# Mutating a minibinder against an antitoxin domain protein

The target was the antitoxin Xre/MbcA/ParS-like toxin-binding domain-containing protein from Bacteroidota.

Target sequence: MSKKFILEEPAIAYNILDDKDAYSLIYAIKKGIKYTFFEQLSKLGPFTSRDWSGFLHLSERSMQRYKKDGGIFGTVSSEKIVEITMLYKYGVSVFGEKQKFDSWLNIKNVALGGIKPKELLDTSFGIGLIKDELSNIEYGVLA

Starting binder sequence: MARRLGKRFVREVLRFFGGNPRARRLIERRYREIKNAKISDKDYLRNLRMFFTLLRHIAQRKNSKDPRVRRFARMMRRLERELERGIRRA

All structures and effects on binding were computed, and none was measured by experiment.

## Step 1: T to V at position 53, H to N at position 57

What these helix 3 mutations did to predicted binding was strengthen it greatly. V53 kept the threonine's contact with target F95 and also reached K100. H57 had hydrogen-bonded to the backbone of F95, whereas N57 bonded to that of target S93 and V94 while still lying against F95. Binder R56 also lost its proximity to the like-charged K100. Any of these changes could have helped, and the variant became the template for further mutations.

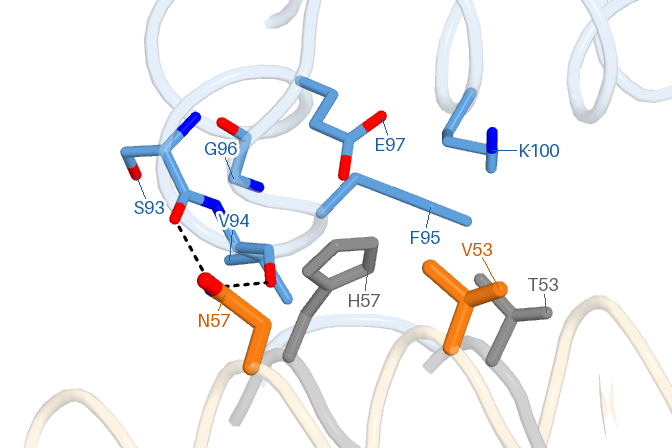
T to V at position 53 and H to N at position 57 near target S93, V94, F95 and K100, with old side chains gray, new ones orange and target residues blue. The close-ups each come from a single predicted structure, whose polar contacts are dashed; only those that persist from model to model count as bonds in the text.

## Step 2: F to W at position 17, I to V at position 58

With these mutations in helices 1 and 3, binding dropped, per the model. F17 had rested on target V141, but W17 found no stable partner. The shorter V58 kept target E138, V141 and L142 but lost I137, and binder R56 again approached K100. Reduced nonpolar contact was a plausible cause, and the template stood.

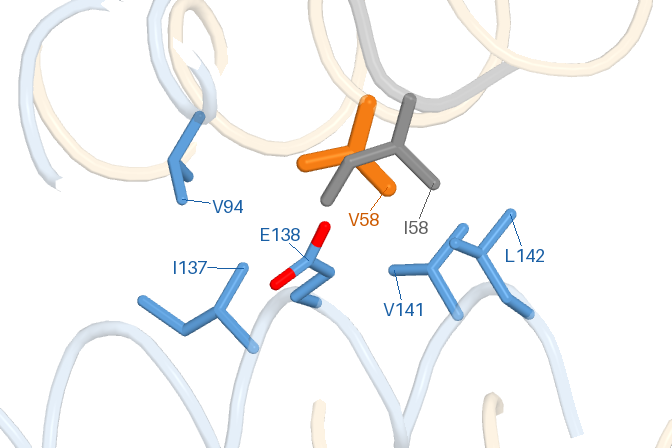
I to V at position 58, with target I137, E138, V141 and L142.

## Step 3: F to V at position 17, R to F at position 46

The predicted call on this pair, in helices 1 and 3, was greatly reduced binding. In the template, F17 touched target V141 and R46 lay along target I107. The variant could not be placed reliably on the target, so no new contacts could explain the loss, and it was dropped.

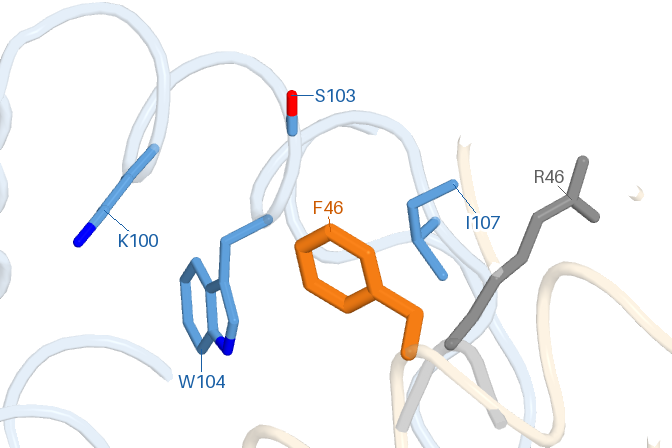
R to F at position 46, with target S103, W104 and I107.

## Step 4: L to F at position 26, L to A at position 54

The predicted effect of these mutations in helices 2 and 3, judged against the template, was a large improvement. L26 had touched target I137 and G140, and the broader F26 added N136 and V141. A54 gave up the leucine's contacts with target V94 and I137, keeping F95. Meanwhile, binder M50 gained target F95 and K100, and binder I34 reached V110. The smaller residue may have let its neighbors settle closer, although neither mutation was tested alone. Both entered the template.

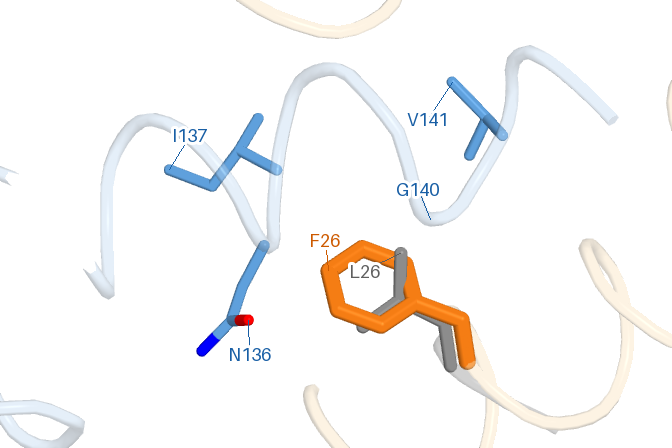
L to F at position 26, with target N136, I137, G140 and V141.

## Step 5: A to M at position 23, L to M at position 55

These methionines in helices 2 and 3 greatly weakened predicted binding. Both touched target V141, as their predecessors had, while binder F17 lost V141 and binder M50 lost target S103. Long, flexible side chains may have crowded F17 out, but the contacts did little to explain so large a loss. Neither was kept.

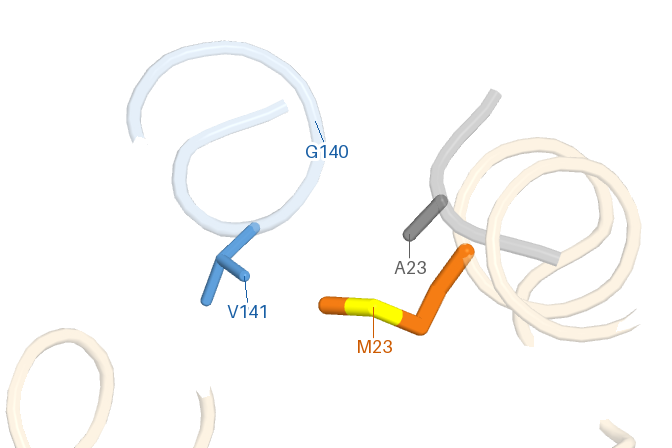
A to M at position 23, with target G140 and V141.

## Step 6: R to H at position 30, I to T at position 58

There was reason to expect that this pair, in helices 2 and 3, made binding much weaker. R30 had formed a salt bridge with target E133, while the shorter, mostly neutral H30 only grazed A111 and E133. T58 lost target I137 and L142 and brought a hydroxyl into a largely nonpolar patch. Either could have been costly, and the template was unchanged.

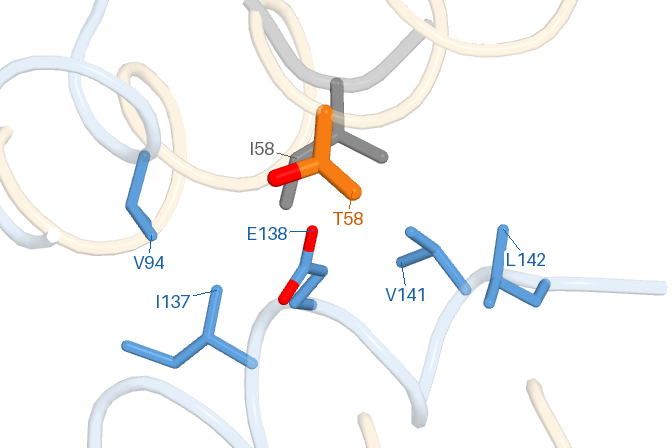
I to T at position 58, with target I137, E138, V141 and L142.

## Step 7: F to W at position 17, E to D at position 33

What these mutations in helices 1 and 2 did to predicted binding was leave it about as it was. This time W17 held the phenylalanine's contact with target V141, and D33, like E33, only brushed target V110. Position 17 apparently tolerated a larger ring in this setting, but the template stayed.

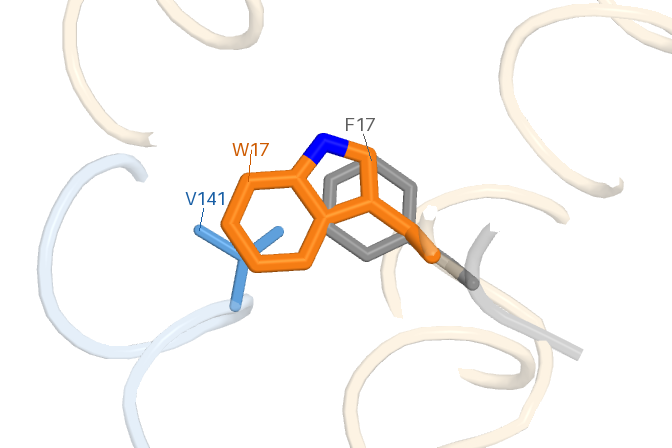
F to W at position 17, with target V141.

## Step 8: F to H at position 26, M to F at position 50

With this pair in helices 2 and 3, binding fell sharply, per the model. The more polar H26 gained a hydrogen bond to the backbone of target N136 but lost the nonpolar I137 and V141. F50 kept the methionine's contacts with target F95, S103, W104 and I107 but lost K100. The new bond seemed a poor trade for the lost packing, and both mutations were discarded.

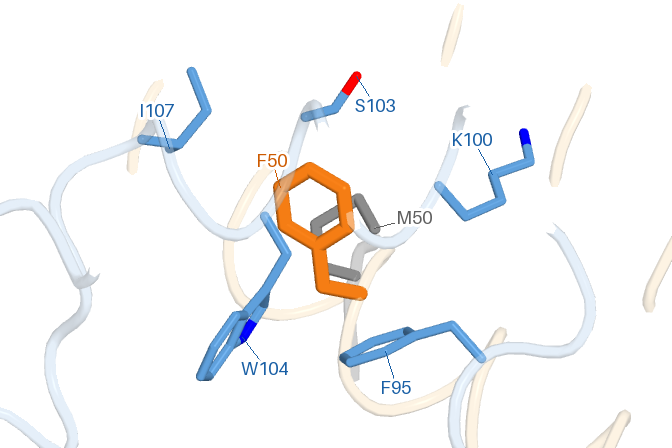
M to F at position 50, with target F95, K100, S103, W104 and I107.

## Step 9: D to N at position 43, V to L at position 53

For these helix 3 mutations, the predicted call was much weaker binding. D43 had skimmed target K108, and V53 had sat against target K100. Removing a negative charge near a lysine or enlarging residue 53 might have hurt, but the model gave no trustworthy complex to show which. The template remained.

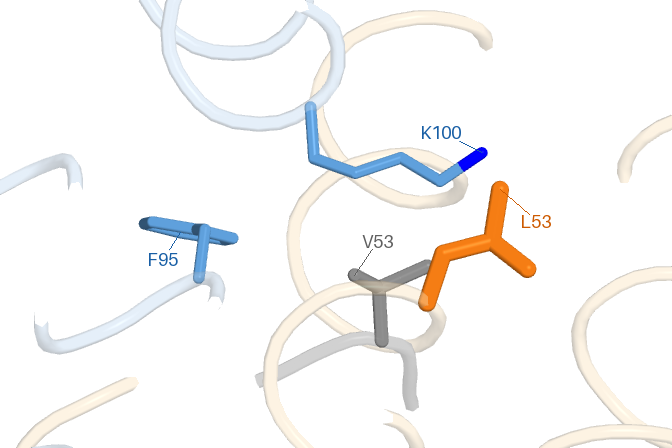
V to L at position 53, laid onto the earlier design's pose, with target F95 and K100.

## Step 10: L to I at position 55, I to L at position 58

The predicted effect of this exchange in helix 3 was an improvement over the template. I55 drew back to a marginal contact with target V141. L58 retained target I137, E138, V141 and L142 and added V94. Leucine branches farther from the backbone than isoleucine, which may have helped it span this patch. Both mutations were carried forward.

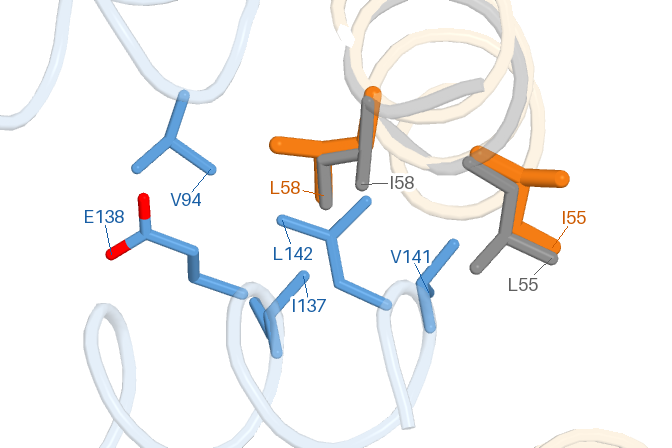
L to I at position 55 and I to L at position 58, with target V94, I137, V141 and L142.

## Step 11: N to R at position 20, R to Q at position 30

These mutations, in a loop and in helix 2, had little effect on predicted binding. N20 had hardly reached target A143, whereas R20 hydrogen-bonded to the backbone of V141, L142 and A143. Q30 gave up the salt bridge with target E133, and binder L58 and K62 lost target V94 and L142, respectively. Gains and losses may have canceled, and the template stood.

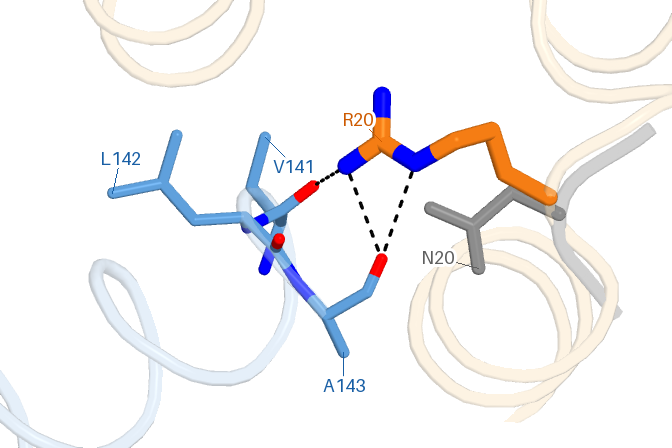
N to R at position 20, with target V141, L142 and A143.

## Step 12: I to F at position 55, L to W at position 58

There was reason to expect much weaker binding from these aromatic residues in helix 3. F55 met target V141 more fully than I55 had, but W58 kept only L142 of the leucine's partners. Binder M50 also lost target K100 and S103. The added bulk may have shifted the helix, and a new salt bridge between binder E80 and K100 did not rescue the variant, which was dropped.

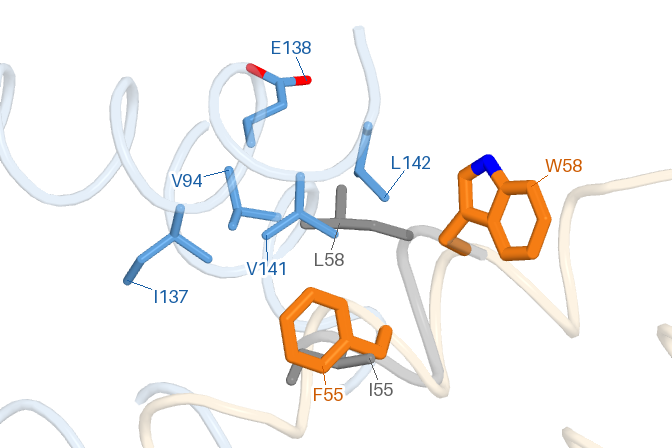
I to F at position 55 and L to W at position 58, with target V94, I137, V141 and L142.

## Step 13: F to M at position 26, A to F at position 54

What this pair in helices 2 and 3 did to predicted binding was weaken it severely. F26 had covered target N136, I137, G140 and V141, and A54 had sat against target F95. Losing one ring or forcing another into the alanine's place could have disturbed the fit, but the variant's placement was too uncertain to tell. It was not adopted.

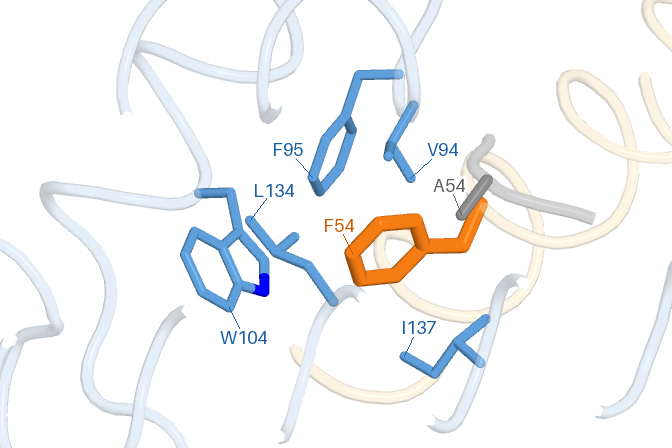
A to F at position 54, with target V94, F95, W104 and I137.

## Step 14: A to I at position 23, E to W at position 33

With these helix 2 mutations, binding held about steady, per the model. I23, like the alanine, only brushed target G140 and V141. E33 had grazed target V110, while W33 settled against A111. Binder R22 gained a hydrogen bond to the backbone of target A143, but binder F17 and F26 both lost V141. The changes appeared to balance, and the template stayed.

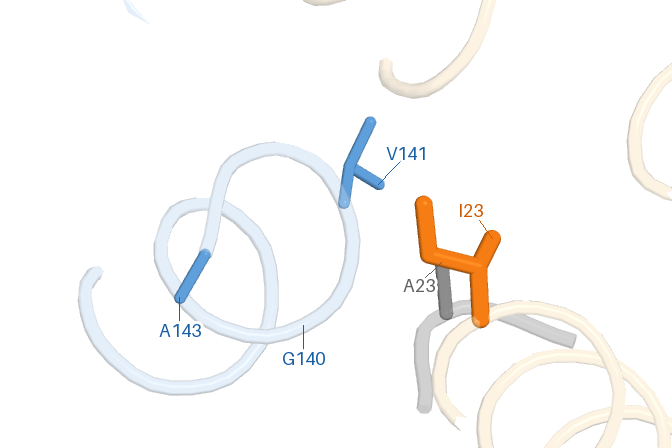
A to I at position 23, with target G140, V141 and A143.

## Step 15: A to I at position 37, I to F at position 55

The predicted call on these mutations, in a loop and in helix 3, was greatly reduced binding. I37 touched target V110 as A37 had, and F55 replaced a glancing contact with fuller ones to target I137 and V141. The contacts did not explain the loss, although F55 had also accompanied the one in step 12. Neither mutation was kept.

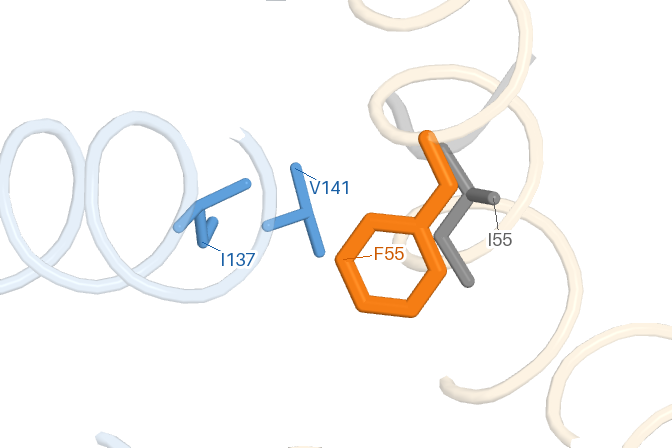
I to F at position 55, with target I137 and V141.

## Step 16: M to D at position 50, A to L at position 54

Judged against the template, the effect of this helix 3 pair was a reduction in predicted binding. D50 kept only target W104, losing F95, K100, S103 and I107. L54 regained target V94 and I137, but binder V53 lost F95. A short, charged side chain probably suited the methionine's largely nonpolar site poorly, and the template remained.

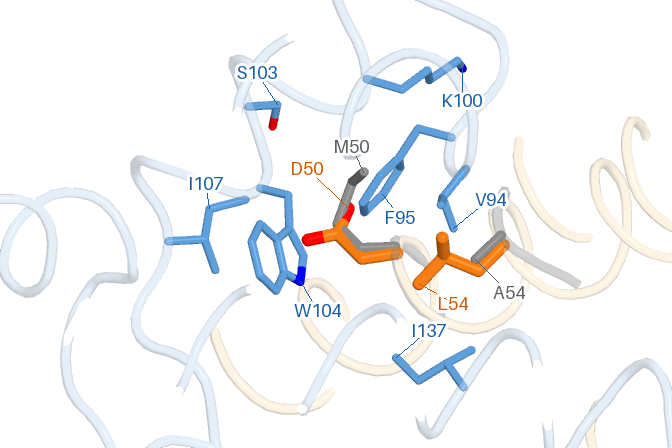
M to D at position 50 and A to L at position 54, with target V94, F95, W104, I107 and I137.

## Step 17: M to Y at position 50, L to A at position 58

These helix 3 mutations weakened predicted binding. Y50 hydrogen-bonded to target S103 but lost the methionine's contact with W104. A58 lost target V94 and I137 and scarcely reached E138, V141 and L142. Binder I27 and I55 closed in on V141, apparently without making up for the missing leucine. The variant was set aside.

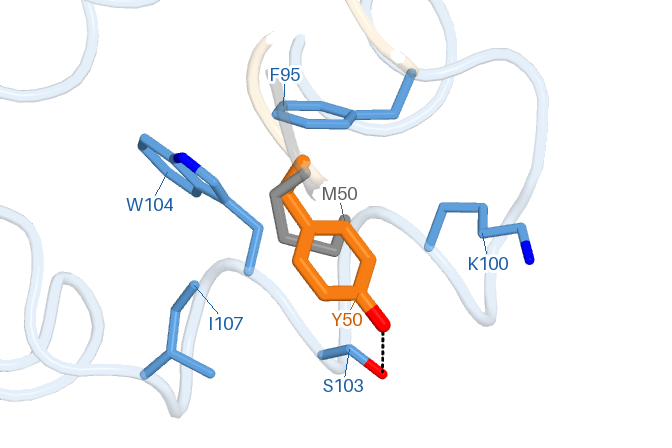
M to Y at position 50, with target F95, K100, S103, W104 and I107.

## Step 18: F to V at position 17, F to Y at position 26

There was reason to expect that this pair in helices 1 and 2 made binding weaker. Y26 preserved the phenylalanine's contacts with target N136, I137, G140 and V141, whereas V17 lost V141 and had no consistent partner. The contacts pointed to the shortened residue 17, though the added hydroxyl could not be ruled out. The template stood.

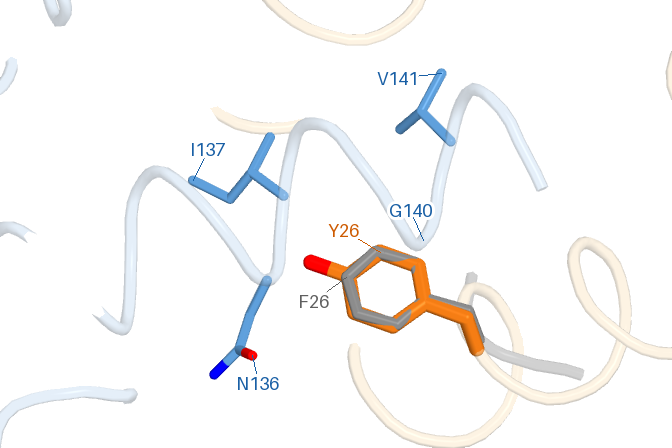
F to Y at position 26, with target N136, I137, G140 and V141.

## Step 19: R to T at position 30, A to D at position 54

What these mutations in helices 2 and 3 did to predicted binding was weaken it drastically. They removed the arginine that paired with target E133 and put a charge where A54 had met target F95. Burying a carboxylate is generally costly, but no dependable complex emerged to support that explanation. Both were discarded.

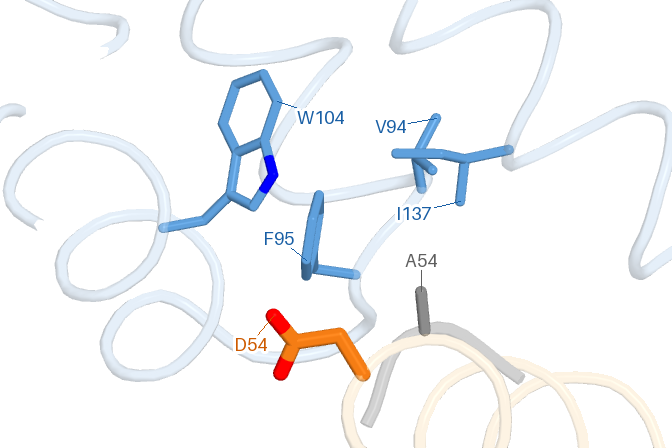
A to D at position 54, with target V94, F95, W104 and I137.

## The final design

The best design was the template from step 10, which combined the mutations of steps 1, 4 and 10. Its modeled interface was confident, and its predicted binding was far stronger than that of the starting design.

Final binder sequence: MARRLGKRFVREVLRFFGGNPRARRFIERRYREIKNAKISDKDYLRNLRMFFVAIRNLAQRKNSKDPRVRRFARMMRRLERELERGIRRA

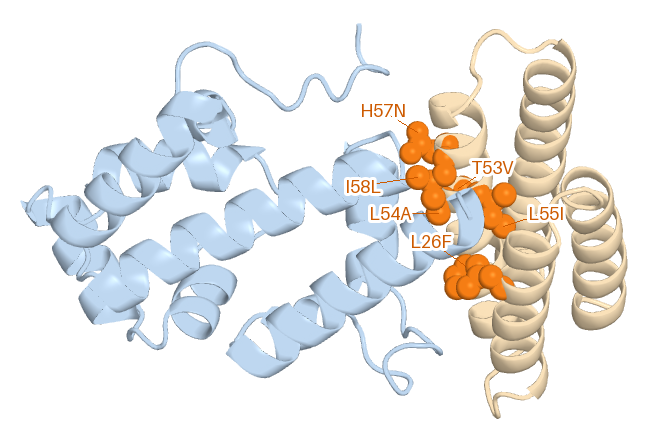
The final complex, with the target pale blue, the binder pale orange and the side chains that differ from the start as orange spheres.

## What the target favored

Because mutations came in pairs, preferences at single positions remained inferences. The predictions favored close nonpolar contact with two target surfaces. Around target I137 and V141, they favored phenylalanine at binder position 26, leucine at 58 and an aromatic ring at 17. Every variant at position 58 that lost I137 fared worse. Around target F95, W104 and I107, they favored a flexible methionine at binder position 50, valine at 53 and a small alanine at 54.

Polar contacts completed the favored interface. Binder N57 bonded to the backbone of target S93 and V94, and binder N47 to that of K108 and V110. Binder R61 and R30 paired with target E138 and E133, respectively, although the loss of R30 was tolerated alongside R20. N47 and R61 were never varied.

The predictions disfavored variants with a negative charge at binder position 50 or 54, an aromatic ring at 50, 54 or 55, or a much smaller or larger residue at 58. Extra hydrogen bonds brought no predicted gain in variants that also gave up nonpolar contacts.